Side-chain chemistry at a nanobody interface with YtxJ

How does a binder cover a surface where greasy side chains lie among charged and polar ones? Burying hydrocarbon is favorable, but stripping water from a neighboring carboxylate costs energy unless a new partner takes its place. This is the problem posed by a site on the bacillithiol system redox-active protein YtxJ from Anoxybacillus, approached here with a nanobody (VHH).

Target sequence: MEKVETIEQFEQIFLSHRPFLFMKHSLTCPISHRAWLEFERFTNDFPHIRAYYLHVQHARPLSQHIAEALQVKHESPQVLWVTEQGVKWHASHWNVTYEQMKKATMSAS

Starting nanobody: QLQLVESGGGLVQAGGSMRLSCAASRNVRYLGVGWHRQAPGKQRELVAKIEFERTDYADSVKGRFTISRDNTKNTVYLQMNSLKVEDTAVYYCAARAYQDGKYYWGQGTQVTVSS

Structure prediction before any mutation:
């Protein structure tokens, strides 16, 4: 999985590397730490699924841009499944789980 | 729903210039927008597209056509310079929303280049 810091980086990923998982991770939030462990475990088990993340405290303009571009209200922790057919799934807070990511990414889409 | 309204087509002499406009009912910043054209008896072809800050052009129009976006007017433009008779076609605006990946098309505008 790869860290994203700028709007330009995200736009290049979006145009060239769909489908991908994208996580908004808060460095200071215990719920986000738990969600990160779920995200890390999933991406380790499925290394061919492209996965990216930002740290909310370090990338607020990028976080806002993603919410506006994809029409998904900003939350943290939050994970989005971004495909060429749009955002097919997203989850926030306690709903960021290994099993939900598996269900979303293993669906025919 | 996304609505696209094209304008600016018409008759122009070879070597002339024309600008097409595509007004969208949603923020064009977050749409992939392209111009396509279809000449009589030919398949519709992509002419130019703009996606975020990336622009792409068909080889046949590079250096003559420029796609641009005005986010304050929710409008995408196709500036066509050094027009040739072979540029004669119906020009269509098309958009693909990033949020759902669906395509939307305008009704088309005729561009006729006379020699």
């Amino acid at each position: 999985m790869e860290k994203v810091e700028t709007i330009e980086q995200f736009e290049q990923i979006f145009l060239s590397h769909r489908p991908f998982l994208f996580m908004k991770h808060s460095l200071t939030c215990p719920i986000s730490h738990r969600a990160w462990l779920e995200f890390e475990r999933f991406t380790n088990d499925f290394p061919h699924i492209r996965a990216y993340y930002l740290h909310v405290q370090h990338a607020r303009p990028l976080s806002q841009h993603i919410a506006e571009a994809l029409q998904v209200k900003h939350e943290s922790p939050q994970v989005l499944w971004v495909t060429e057919q749009g955002v097919k799934w997203h989850a926030s807070h306690w709903n960021v789980t290994y099993e939900q990511m598996k269900k979303a990414t293993m669906s025919a889409s | 729903q996304l609505q696209l309204v094209e304008s600016g087509g018409g008759l122009v002499q070879a070597g002339g210039s024309m600008r097409l406009s595509c007004a969208a009912s949603r923020n064009v910043r977050y749409l992939g927008v392209g111009w396509h054209r279809q000449a009589p008896g030919k398949q519709r072809e992509l002419v130019a597209k703009i996606e975020f800050e990336r622009t792409d052009y068909a080889d046949s129009v590079k250096g003559r056509f420029t796609i641009s976006r005005d986010n304050t007017k929710n409008t995408v433009y196709l500036q066509m310079n050094s027009l040739k008779v072979e540029d004669t076609a119906v020009y269509y605006c098309a958009a693909r929303a990033y949020q759902d990946g669906k395509y939307y098309w305008g009704q088309g505008t005729q561009v006729t280049v006379s020699s």

Every structure and outcome here comes from prediction, not from measurement. Residues are numbered sequentially along each chain, without an antibody numbering scheme.

In the starting model, the binder's CDR1 meets the target's helical residues E68 and A69, while CDR2 lies against helical E11, F14 and L15. CDR3 reaches from target F14 and L70 to the loop residues Q71, E84 and V87. Each variant is made from the running best, initially this design, and compared with it.

Variant 1. The substitutions are E51→W in CDR2 and D100→Y in CDR3. Binder E51 rests against target L15, while D100 only grazes target Q85 and G86. Introducing the pair sharply decreases predicted affinity, and the starting design is kept. The variant cannot be placed reliably on the target, so its contacts are unknown. One or both rings may be too bulky, but their effects cannot be separated.

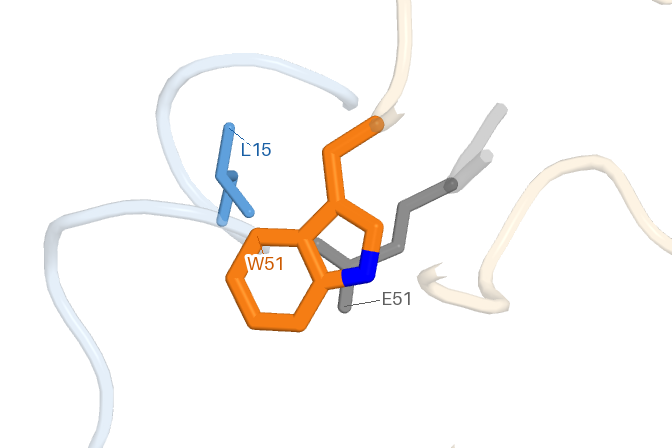
Binder E51→W beside target L15, with the old side chain gray, the new one orange and the target's residues blue. These views use one predicted model apiece and draw its polar contacts as dashes; the text follows the consensus of the predictions, so the two can differ.

Variant 2. F52→Y and R54→T both alter CDR2, where F52 lies against target E11, F14 and L15, and R54 also touches L15. This form of the binder is predicted to grip far less tightly and is set aside. No dependable binding geometry emerges. Burying a new hydroxyl could be costly, as could shortening the side chain that helps cover L15.

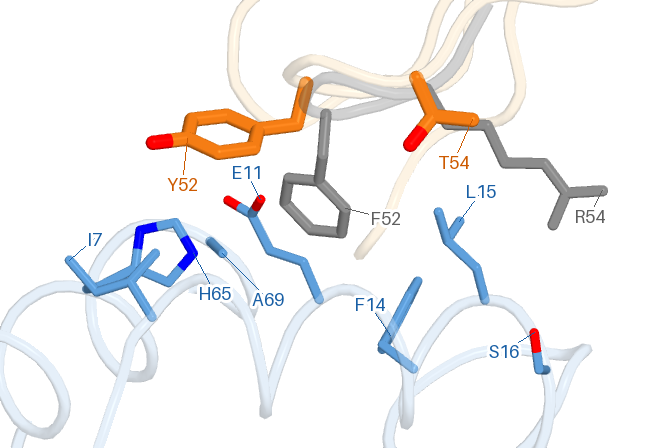
F52→Y and R54→T, overlaid on the earlier design's pose, near target E11, F14, L15 and S16.

Variant 3. E53→R and D56→T replace two acidic CDR2 residues. E53 brushes target E11, and D56 has no lasting contact. Judged against the running best, this variant's modelled hold is firmer, and both substitutions are carried forward. R53 lies along target E8 and forms salt bridges with E8 and E11, binder F52 gains contact with target A69, and T56 remains unengaged. Removing negative charge opposite an acidic helix plausibly helps, but neither substitution can claim the gain alone.

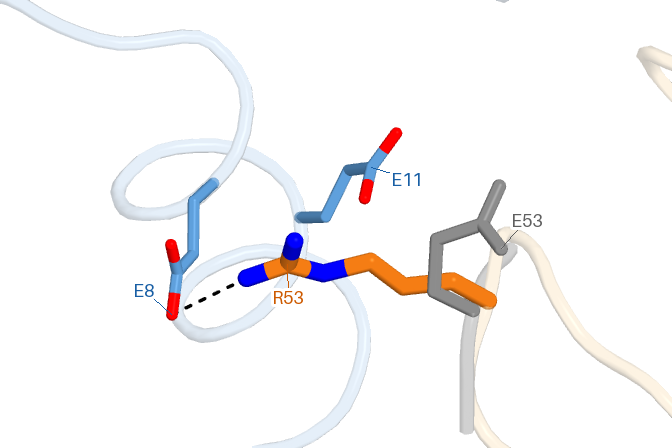
E53→R with target E8 and E11.

Variant 4. F52→H changes the CDR2 ring that now sits among target E11, F14, L15, H65 and A69. As a result, much predicted affinity is lost, and phenylalanine stays. The model finds no convincing placement. Histidine is aromatic but smaller and more polar, which suggests that this patch needs a nonpolar ring.

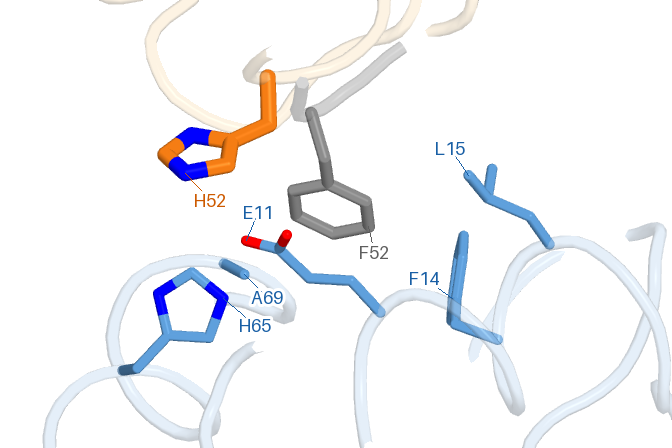
F52→H, overlaid on the earlier design's pose, among target E11, F14, L15, H65 and A69.

Variant 5. R96→E and Y98→F both fall in CDR3. R96 donates a hydrogen bond to the backbone of target E84, and Y98 leans on target F14. Introducing them greatly decreases expected affinity, so neither is kept. There is no trustworthy complex to inspect. One substitution reverses a charge and the other removes a hydroxyl, and this variant alone cannot tell us which matters.

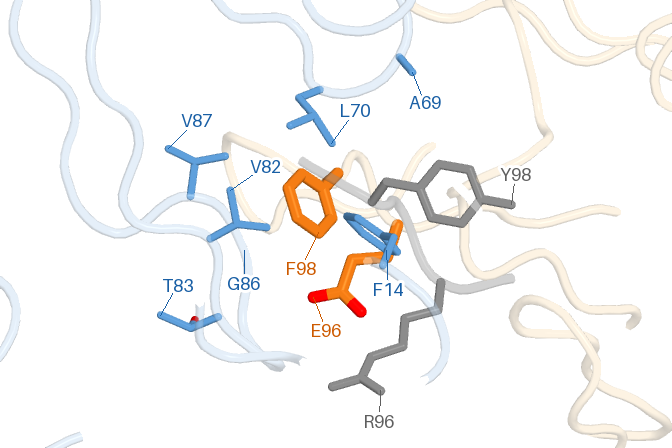
R96→E and Y98→F with target residues including F14, L70, G86 and V87.

Variant 6. Q99→R lengthens a CDR3 residue that touches target L70 and Q71 and shares a backbone-to-backbone hydrogen bond with target V87. The arginine form is predicted to grip more tightly and becomes the running best. R99 preserves those interactions and also settles against target V72 and V87. The likely benefit is wider coverage of this loop surface: arginine offers a long hydrocarbon stem as well as a charge, and no salt bridge appears here.

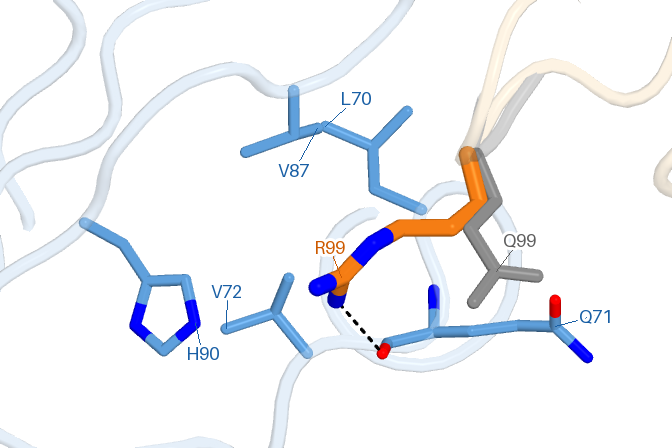
Q99→R with target L70, Q71, V72, V87 and H90.

Variant 7. R53→Y in CDR2 accompanies R96→Y in CDR3. In the current model R53 touches target E8 and pairs with E11, while R96 bonds to the backbone of target E84. Against the running best, the computed hold is about the same, and both arginines stay. Y53 rests on target E11 and L15, and Y96 maintains the backbone bond. Elsewhere, binder R29 forms a salt bridge with target E11, binder R26 and Y30 reach target Q71 and H65 respectively, and binder R54 loses a hydrogen bond to target Q12. These exchanges may roughly cancel.

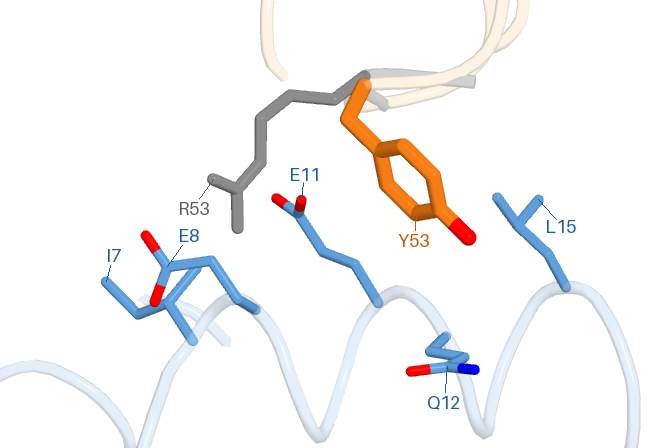
R53→Y with target I7, E8, E11, Q12 and L15.

Variant 8. R53→E and R96→E reverse the charges facing target E8 and E11 and the E84 backbone. As a result, predicted affinity is neither clearly gained nor lost, and the running best stands. E53 hardly reaches E11, but binder R29 pairs with that glutamate, and E96 finds a salt bridge with target R18. Binder Y30 again meets target H65, and binder R54 loses its bond to target Q12. Alternative charge pairs may compensate. Since R96→E is tolerated here, Y98→F becomes the likelier cause of the loss in variant 5, although the backgrounds differ.

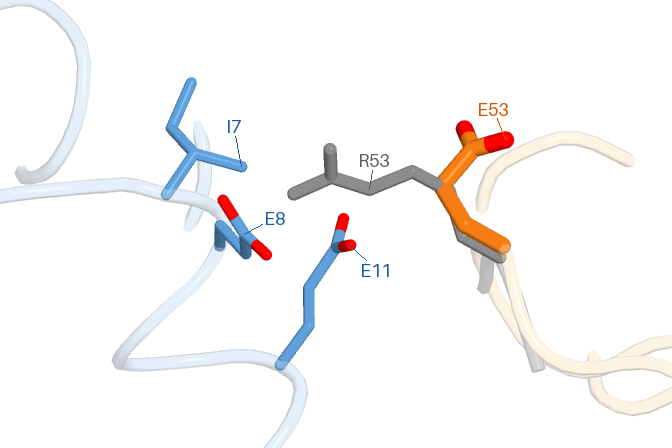
R53→E with target I7, E8 and E11.

Variant 9. F52→T puts a short, branched, polar side chain in place of the CDR2 ring contacting target E11, F14, L15, H65 and A69. Introducing it steeply decreases computed affinity, and it is dropped. The binder's position becomes uncertain. Threonine probably cannot fill the space that phenylalanine occupies or match its nonpolar surface.

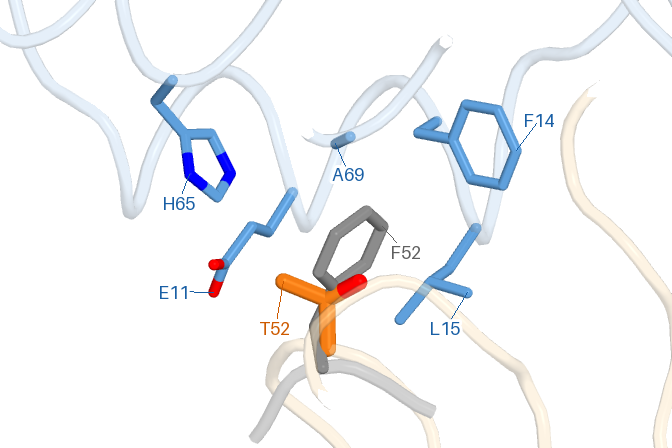
F52→T, overlaid on the earlier design's pose, among target E11, F14, L15, H65 and A69.

Variant 10. R53→E in CDR2 is paired with A97→T in CDR3. R53 engages target E8 and E11, whereas A97 has no persistent partner. This form is predicted to grip about as tightly, leaving the running best unchanged. E53 only skims E11, T97 makes no steady contact, and binder Y30 picks up target H65. The salt bridge from position 53 therefore seems dispensable, which cautions against crediting arginine alone for variant 3.

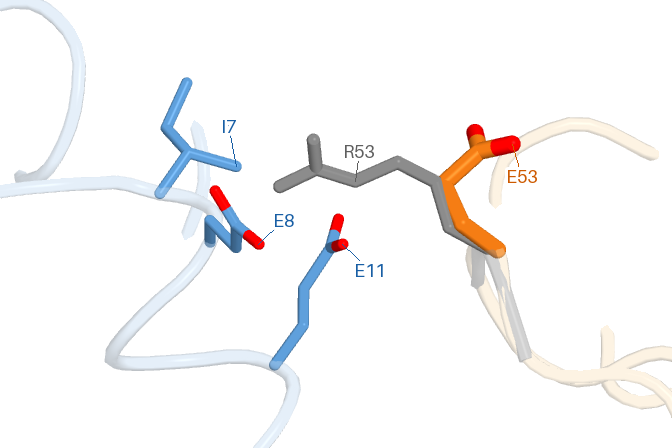
R53→E beside target I7, E8 and E11.

Variant 11. Y30→L replaces a CDR1 tyrosine that hydrogen-bonds to target E68 and lies against E68 and A69. Judged against the running best, the predicted hold is firmer, and leucine is carried forward. L30 touches target A69 and Q71, giving up E68, while binder R99 loses its packing against target V87. A compact nonpolar side chain may fit this helix end better. A hydrogen bond can be worth little when water satisfies the same groups equally well.

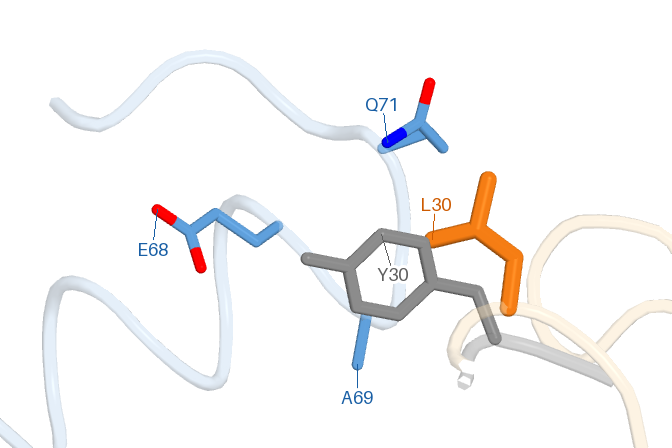
Y30→L with target E68, A69 and Q71.

Variant 12. Y98→Q exchanges the CDR3 ring resting on target F14 for a flexible amide. With this substitution a great deal of expected affinity is lost, so tyrosine remains. No reliable arrangement of the two proteins is found. Glutamine can still form hydrogen bonds, but presumably cannot reproduce the shape that tyrosine presents to F14.

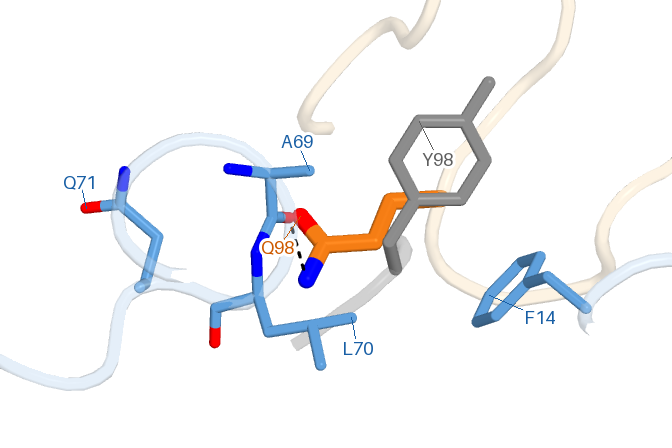
Y98→Q with target F14, A69, L70 and Q71.

Variant 13. Y98→W places a larger aromatic group at the same contact with target F14. Introducing it also greatly decreases predicted affinity, and it is not retained. With no credible complex, we can only infer that aromatic character is insufficient. Taken with the glutamine and phenylalanine variants, this suggests a need for tyrosine's dimensions and perhaps its hydroxyl.

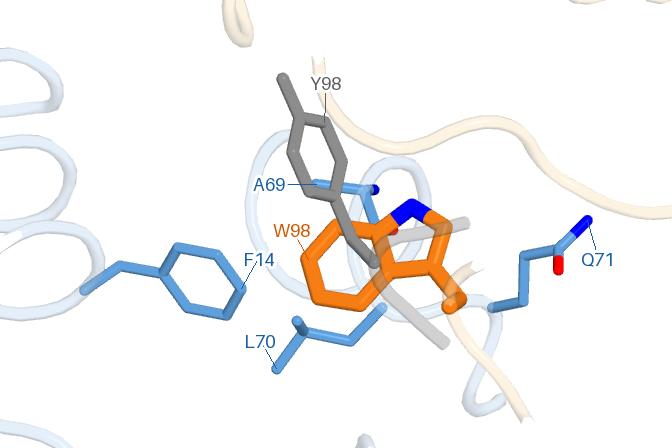
Y98→W with target F14, A69, L70 and Q71.

Variant 14. G101→H adds a side chain where CDR3 passes lightly over the target loop residues E84, Q85 and G86. The histidine form is expected to grip far less tightly, and glycine is kept. The model settles on no clear binding mode. There may be no room for histidine, or CDR3 may need backbone angles that glycine adopts most easily.

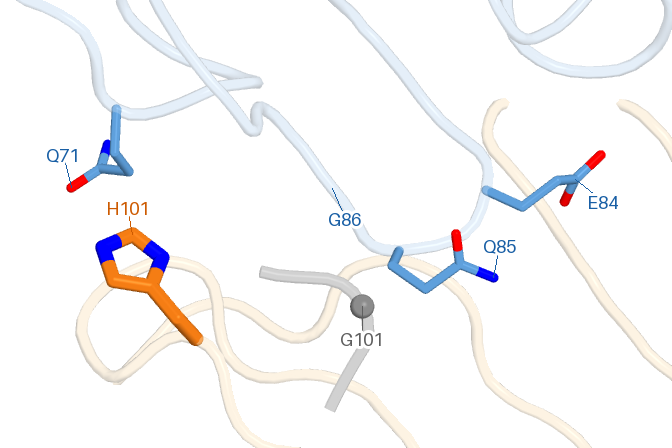
G101→H, overlaid on the earlier design's pose, near target Q71, E84, Q85 and G86.

Variant 15. L30→D puts a carboxylate where the CDR1 leucine meets target A69 and Q71. Compared with the running best, the modelled hold is looser, so leucine stays. D30 touches the same residues, and binder Y98 even gains contact with A69, so the contacts do not explain the decline. The cost of partly dehydrating a charge, or repulsion from target E68, might.

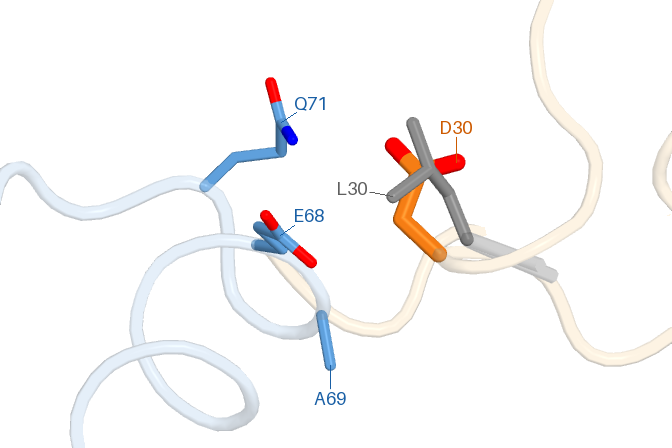
L30→D with target E68, A69 and Q71.

Variant 16. F52→Y and R53→N alter neighbors in CDR2. F52 nestles among target E11, F14, L15, H65 and A69, and R53 forms salt bridges with target E8 and E11. As a result of the pair, much computed affinity is lost, and both are discarded. The variant has no well-defined position on the target. Position 53 has tolerated other residues, whereas every variant lacking F52 fares badly, so the added hydroxyl is the stronger suspect.

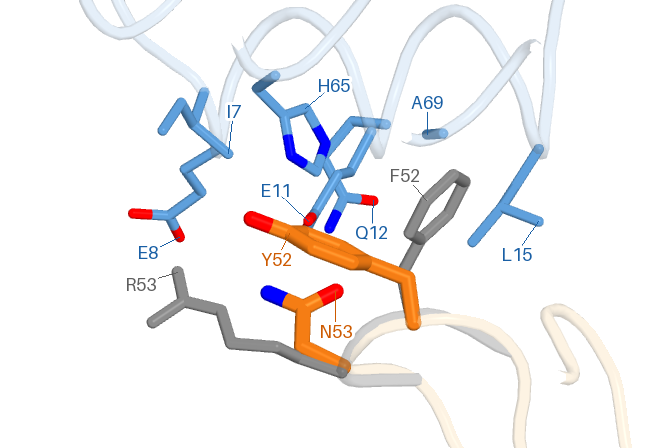
F52→Y and R53→N, overlaid on the earlier design's pose, near target E8, E11, L15, H65 and A69.

Variant 17. R53→N and R96→T shorten the CDR2 arginine paired with target E8 and E11 and the CDR3 arginine bonded to the target's E84 backbone. Introducing them decreases predicted affinity, and the running best is retained. N53 scarcely meets E11 and T96 has no stable partner, although binder R99 regains its packing against target V87. Unlike in variants 7 and 8, no replacement salt bridge or hydrogen bond appears, which may explain why this pair is costly.

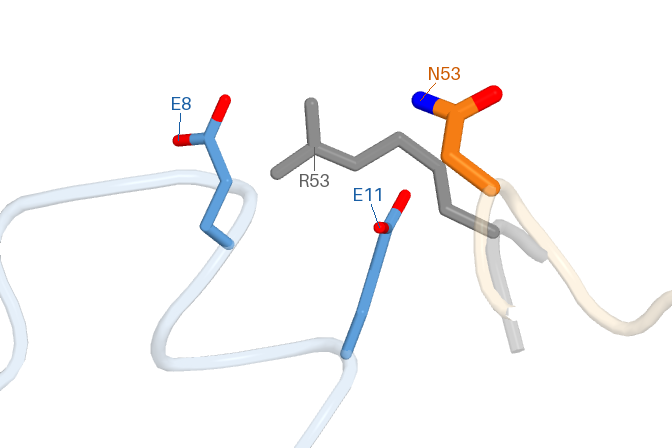
R53→N with target E8 and E11.

The overall best is variant 11, which carries E53→R, D56→T, Q99→R and Y30→L. Its predicted binding is far better than that of the start, and its interface is modelled with confidence.

Final nanobody: QLQLVESGGGLVQAGGSMRLSCAASRNVRLLGVGWHRQAPGKQRELVAKIEFRRTTYADSVKGRFTISRDNTKNTVYLQMNSLKVEDTAVYYCAARAYRDGKYYWGQGTQVTVSS

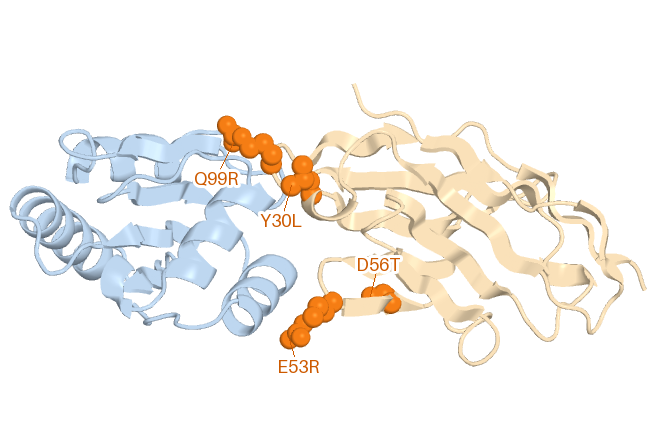
The whole final complex, with the target pale blue, the binder pale orange and the side chains that differ from the start as orange spheres.

What does this target want from a binder? The predictions favor two closely fitted aromatic residues: phenylalanine at binder position 52, against target F14, L15 and their helical neighbors, and tyrosine at 98, against target F14. Around them, they favor nonpolar leucine at 30, beside target A69 and Q71, and a long arginine at 99, covering target L70 through V72 while its backbone bonds to V87.

The favored design also keeps binder E51 and R54 on target L15, with R54 hydrogen-bonding to target Q12 and S16, although neither position is tested alone. Binder positions 53 and 96 are more permissive: arginine suits both, and tyrosine or glutamate serves about as well, apparently because other interactions form. The predictions argue against shortening both to small neutral residues, replacing F52 or Y98 even with another aromatic residue, placing an acid at 30, adding bulk at G101, or putting large rings at 51 and 100 together.